# A minibinder for the FilR1 middle domain-containing protein of Haladaptatus

Target sequence: MTSYESAAFLTSSSNRIRLVKALREEDGETVGALSDTLSMSRSTVHRTLRTFTDYGWIRRVDGAYRLTEAGELVLGAYEELIRTIEWVEEYDEFLTHLGDTEDPFPIHATTYATMVASTKSDPYRTITYLIDVLTTPSIERVRGLTPIMSPLFADAGRQLLDNGARTELVVSEESLRSSMERSTELKPAESIDDFDLHSVAGELPFGVLILDGERVLVCVFDDLGNVRACLDGESTDLIEWATNTYETRREDGHRVEMLPNFER

Starting binder: GLEEIVERLIKELEGIEDQEEKLEAVLDAMREFIEAGGDPEDFLWMMVYYFVFRKVPAKDLVEYVKEKDPDLFYKSFQN

All structures and outcomes described here were predicted by a model, and none was measured.

## 1. Tyr49→Phe, Phe73→Leu, Tyr74→Arg

In the binder, Tyr49 of helix 3 rested against target Arg182 and Phe262. In helix 5, Phe73 touched target Pro123 and Tyr124, and Tyr74 touched Pro123.

The candidate ranked far worse than the starting binder, which remained the working design. The model could not place it reliably. Losing two aromatic rings beside Pro123 may have mattered, but the three effects could not be separated.

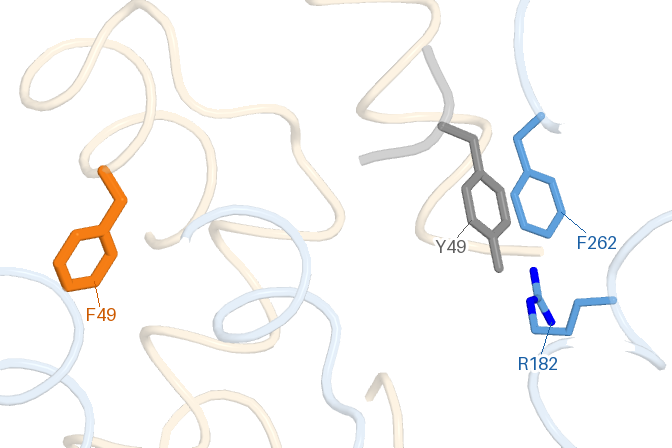
Tyr49→Phe overlaid on the earlier pose near target Arg182 and Phe262, with the old side chain gray, the new one orange and target residues blue. Throughout, dashed lines are the polar contacts of just the one model drawn; the description keeps to bonds found in a majority of the models.

## 2. Glu3→Asp, Phe53→Pro, Gln78→Ser

Glu3, in helix 1, had no lasting contact. The loop residue Phe53 lay against target Leu152 and Asp155, while Gln78, in the tail, grazed target Tyr124 and Asn226.

These substitutions were predicted to be strongly deleterious. Pro53 lost hold of the target, and Ser78 only brushed Pro123 and Asn226. Binder Ala58 reached target Asp155, but Phe51 left target Arg158 and Arg54 lost its salt bridge to target Asp162. Proline, which restricts the backbone, may have reshaped the loop.

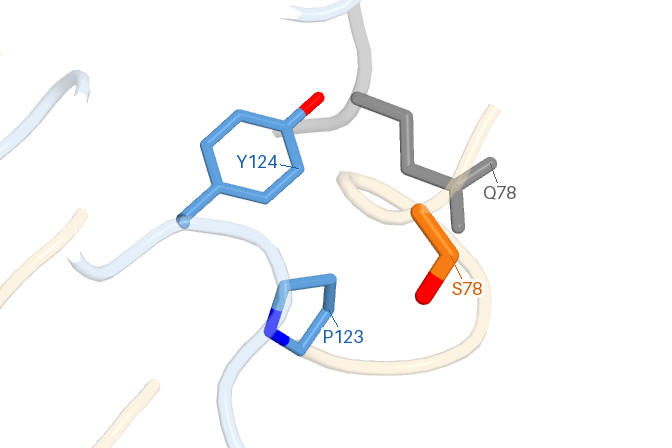
Gln78→Ser near target Pro123 and Tyr124, with the old binder overlaid on the new pose.

## 3. Tyr50→Leu, Lys66→Leu, Gln78→Leu

Tyr50, in helix 3, lightly touched target Arg264, and Lys66, in helix 4, formed a salt bridge with target Asp122. Gln78 was marginal to the interface.

By the model, this candidate was much less likely to bind, and no dependable complex emerged. Leucine could not have kept the salt bridge, although any of the substitutions might have contributed.

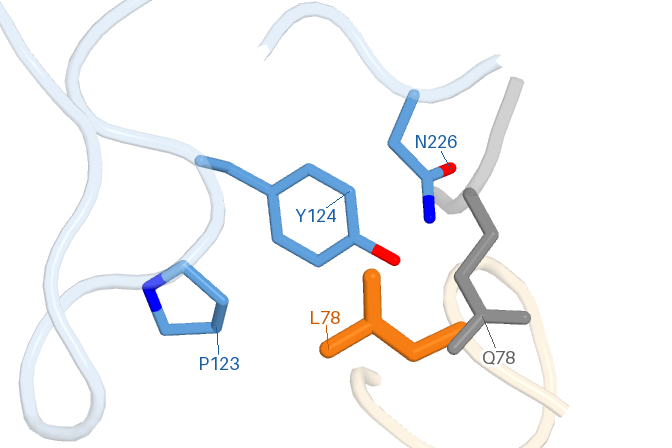
Gln78→Leu overlaid on the earlier pose near target Pro123, Tyr124 and Asn226.

## 4. Glu3→Arg, Glu7→Thr, Phe77→Gly

Neither helix 1 glutamate steadily touched the target. Phe77, in helix 5, lay against target Tyr124, with a backbone hydrogen bond between them.

The result ranked far worse, with an uncertain pose. Glycine removed the ring and tends to destabilize helices, making it a plausible cause, though the helix 1 changes could also have disturbed the fold.

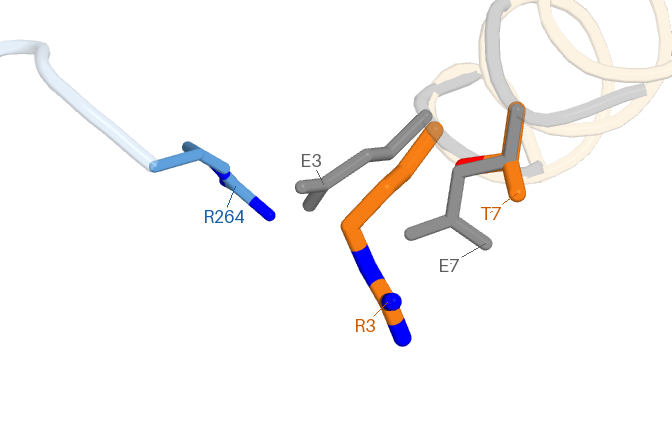
Glu3→Arg and Glu7→Thr overlaid on the earlier pose, with target Arg264.

## 5. Trp45→Tyr, Arg54→Tyr, Phe73→His

Trp45, in helix 3, spanned target Met149, Ser150, Pro151, Ala154 and Arg182. The loop residue Arg54 paired with target Asp162, despite the like charge of nearby target Arg158. Phe73 covered target Pro123 and Tyr124.

Predicted binding was far worse, and the model settled on no convincing arrangement. A smaller ring at 45, a lost charge at 54 and a more polar ring at 73 could each have weakened a different part of the interface.

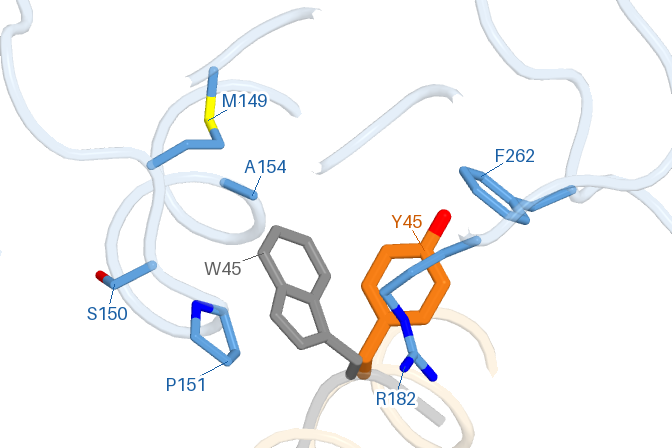
Trp45→Tyr overlaid on the earlier pose among target Met149, Ser150, Pro151, Ala154, Arg182 and Phe262.

## 6. Phe53→Tyr, Phe77→Leu

Binder Phe53 contacted target Leu152 and Asp155, and Phe77 contacted target Tyr124.

The pair was expected to hurt greatly and gave no reliable pose. Both substitutions were chemically conservative, which suggested that at least one site was sensitive to an added hydroxyl or the loss of a flat ring.

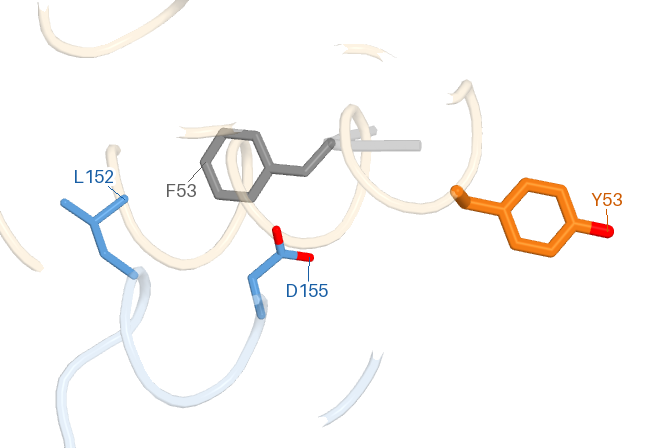
Phe53→Tyr overlaid on the earlier pose beside target Leu152 and Asp155.

## 7. Trp45→Phe, Phe51→Gly, Lys59→Arg

Trp45 covered the patch around target Pro151, and the loop residue Phe51 leaned on target Arg158. Lys59, in helix 4, made a salt bridge with target Asp132.

This candidate ranked worse. Phe45 gave up target Met149 and Ala154 while reaching Phe262, and Gly51 made no steady contact. Arg59 kept the salt bridge and added target Ile131. Elsewhere, binder Phe53 left target Leu152, and backbone hydrogen bonds at binder Val48 and Phe77 disappeared. The smaller ring at 45 may have seated the binder differently.

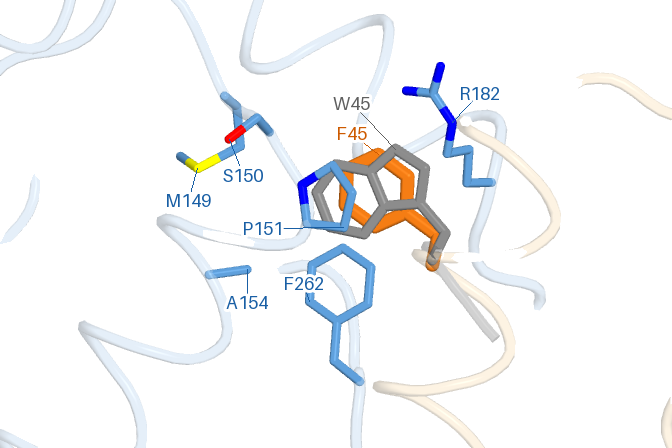
Trp45→Phe among target Met149, Ser150, Pro151, Ala154, Arg182 and Phe262.

## 8. Lys59→Ile, Gln78→Ala

Lys59 both touched target Asp132 and paired with its charge, whereas Gln78 merely skimmed target Tyr124 and Asn226.

The combination was predicted to be neutral and was not kept. Ile59 lay against target Ile131 and Asp132, Ala78 grazed Tyr124, and binder Tyr74 left target Pro123. The salt bridge appeared dispensable, perhaps because hydrophobic contact compensated.

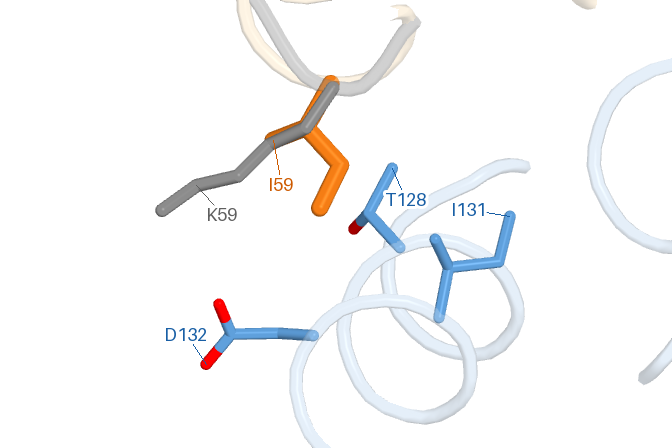
Lys59→Ile near target Thr128, Ile131 and Asp132.

## 9. Trp45→Phe, Lys66→Arg, Gln78→Leu

Trp45 sat over the target's Pro151 patch, Lys66 paired with target Asp122, and Gln78 made only glancing contact.

The model judged this candidate less likely to bind. Phe45 retained tryptophan's partners, Arg66 kept the salt bridge, and Leu78 met target Pro123. As in candidate 7, however, binder Phe53 left target Leu152 and Val48 lost its backbone hydrogen bond to target Arg158. The shared Trp45→Phe was the natural suspect, although it was never tested alone.

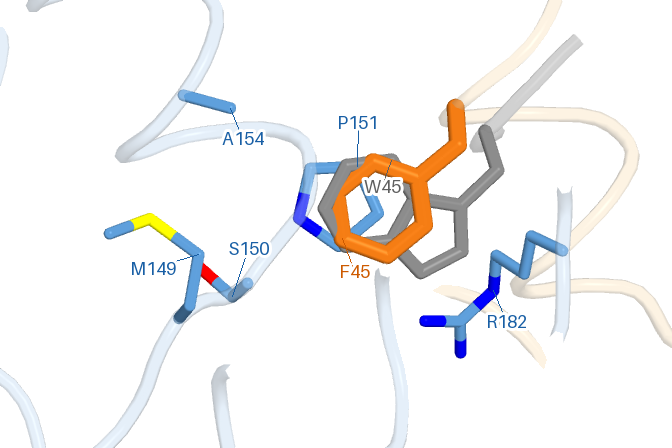
Trp45→Phe against target Met149, Ser150, Pro151, Ala154 and Arg182.

## 10. Tyr50→Leu, Lys66→Arg

Tyr50 just reached target Arg264, while Lys66 paired with target Asp122.

The candidate ranked far worse and could not be placed with confidence. Arg66 had been compatible with a defined complex in candidate 9, so suspicion fell on Leu50, also present in candidate 3. Tyrosine's slight target contact did not explain so large an effect.

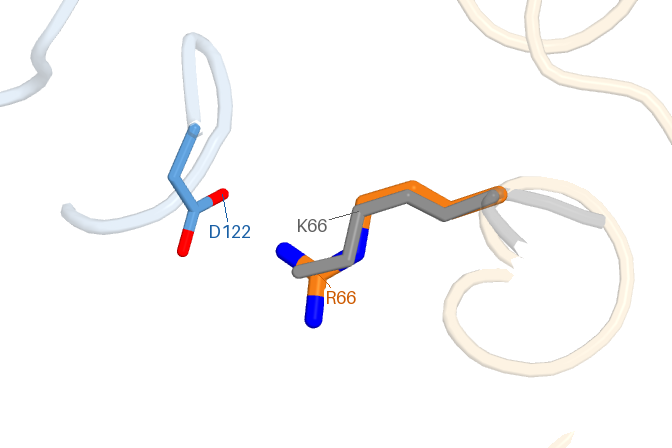
Lys66→Arg overlaid on the earlier pose beside target Asp122.

## 11. Glu41→Leu, Leu44→Ile, Asn79→Gln

Glu41 and Leu44, in helix 3, both touched target Pro151. The terminal Asn79 shared a backbone hydrogen bond with target Asn226.

The model predicted much worse binding and found no trustworthy pose. Altering two neighbors of Pro151 may have spoiled a close fit, but a role for the longer Gln79 could not be excluded.

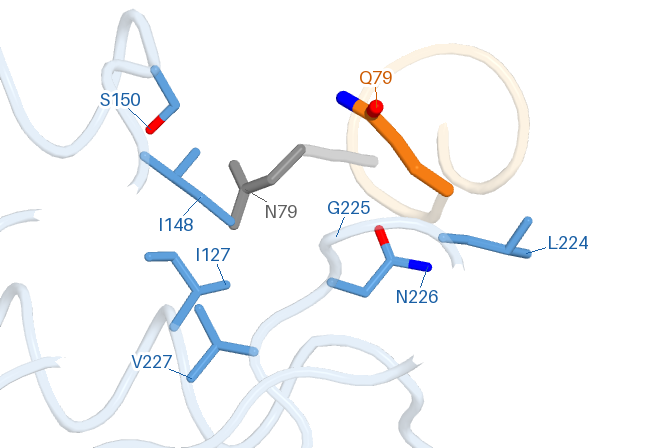
Asn79→Gln overlaid on the earlier pose near target Leu224, Gly225 and Asn226.

## 12. Ile16→Leu, Phe51→Asp

Ile16 occupied a loop with no steady target contact, and Phe51 rested on target Arg158.

This candidate ranked better and became the working design. Leu16 stayed off the target, and Asp51 only grazed Arg158. Binder Val48 gained target Ala154 but lost its hydrogen bond to Arg158, Ala58 gained target Asp155, and Phe53 left target Leu152. A negative charge may have suited the neighborhood of Arg158, but no salt bridge appeared, and the contacts did not clearly explain the gain.

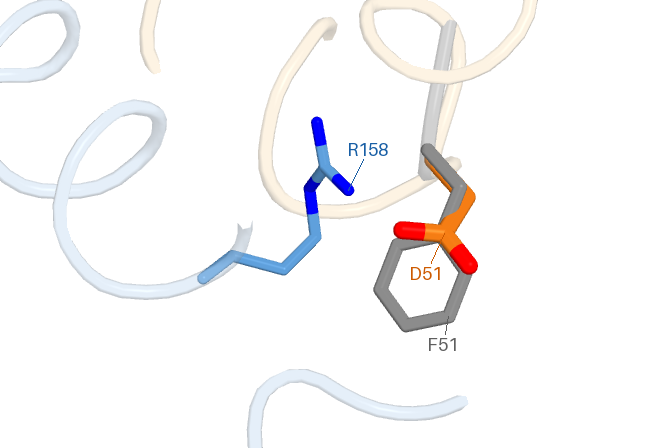
Phe51→Asp beside target Arg158.

## 13. Tyr49→Lys, Asp51→Gly, Lys66→Trp

In the new working design, Tyr49 touched target Phe262, Asp51 brushed target Arg158, and Lys66 still paired with target Asp122.

The substitutions were predicted to be beneficial, and all three were carried forward. Lys49 kept contact with Phe262 and formed backbone-to-backbone hydrogen bonds with target Phe262 and Arg264. Gly51 had no steady partner. Trp66 traded the salt bridge for contact with target Pro123 and Tyr124, rings well suited to a broad aromatic face. Binder Phe53 also regained target Leu152, though Trp45 left target Met149. The new backbone pairing and aromatic contact probably helped, but neither was isolated.

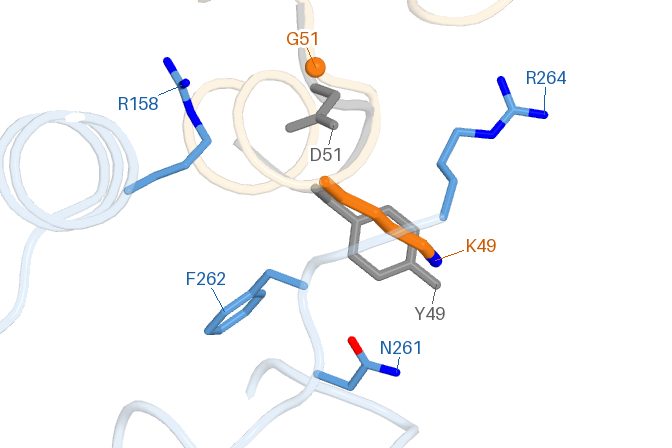
Tyr49→Lys and Asp51→Gly with target Arg158, Asn261, Phe262 and Arg264.

## 14. Lys49→Val, Arg54→Lys, Trp66→Val

Lys49 was hydrogen-bonded through its backbone to target Phe262 and Arg264. Arg54 touched target Arg158 and paired with Asp162, and Trp66 covered target Pro123 and Tyr124.

This set was expected to hurt and was not adopted. Val49 still touched Phe262 but kept only the bond to Arg264. Lys54 remained near the like-charged Arg158 without the offsetting salt bridge, and Val66 reached only Tyr124. Each shorter side chain had lost an interaction, so the cost may have been shared.

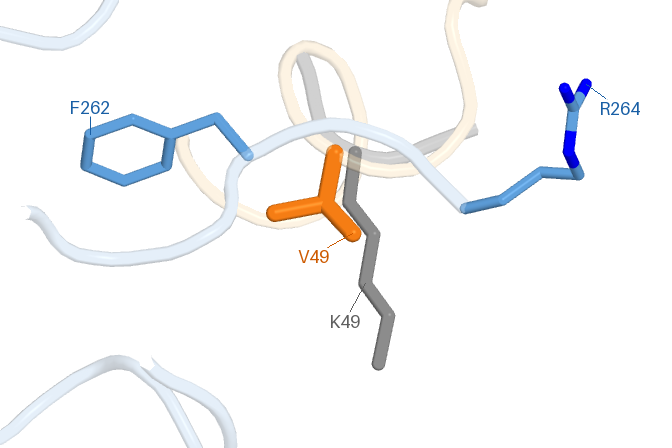
Lys49→Val beside target Phe262 and Arg264.

## The final design

Candidate 13 was the best overall, carrying Ile16→Leu, Tyr49→Lys, Phe51→Gly and Lys66→Trp. It ranked far better than the starting binder, and its interface was predicted with confidence.

Final binder: GLEEIVERLIKELEGLEDQEEKLEAVLDAMREFIEAGGDPEDFLWMMVKYGVFRKVPAKDLVEYVWEKDPDLFYKSFQN

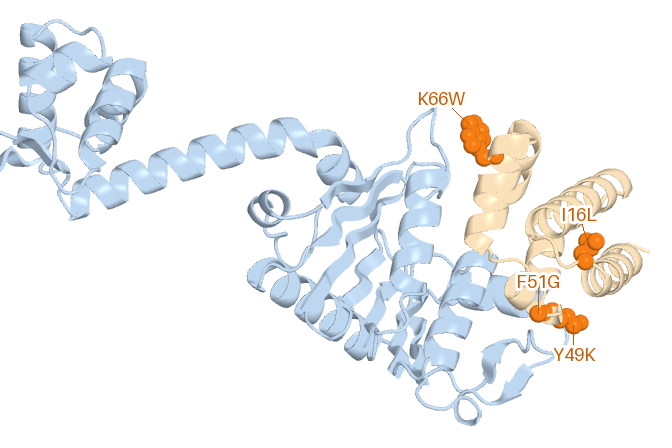
The final complex, with the target pale blue, the binder pale orange and side chains that differ from the start as orange spheres.

## What the target wants from a binder

Because substitutions always came in groups, these preferences are inferences. The predictions favored a large aromatic side chain, binder Trp45, over target Pro151, flanked by Leu44 and Val48, with binder Glu41 and Asp42 pairing with target Arg182. They also favored aromatic coverage of target Pro123 and Tyr124 by binder Trp66 and Phe73, and of target Leu152 by binder Phe53 and Phe77.

Among polar contacts, the model favored Lys49, with its backbone bonded to target Phe262 and Arg264, and Arg54, which reached target Asp162. Binder Asn79 added hydrogen bonds to target Leu224 and Asn226. The salt bridges at binder positions 59 and 66 appeared replaceable by nonpolar contact, and position 51 needed no ring.

The predictions disfavored candidates that shrank Trp45, replaced Phe53, Phe73 or Phe77, or exchanged Arg54. They also argued against leucine in place of Tyr50, even though that residue initially had little contact with the target.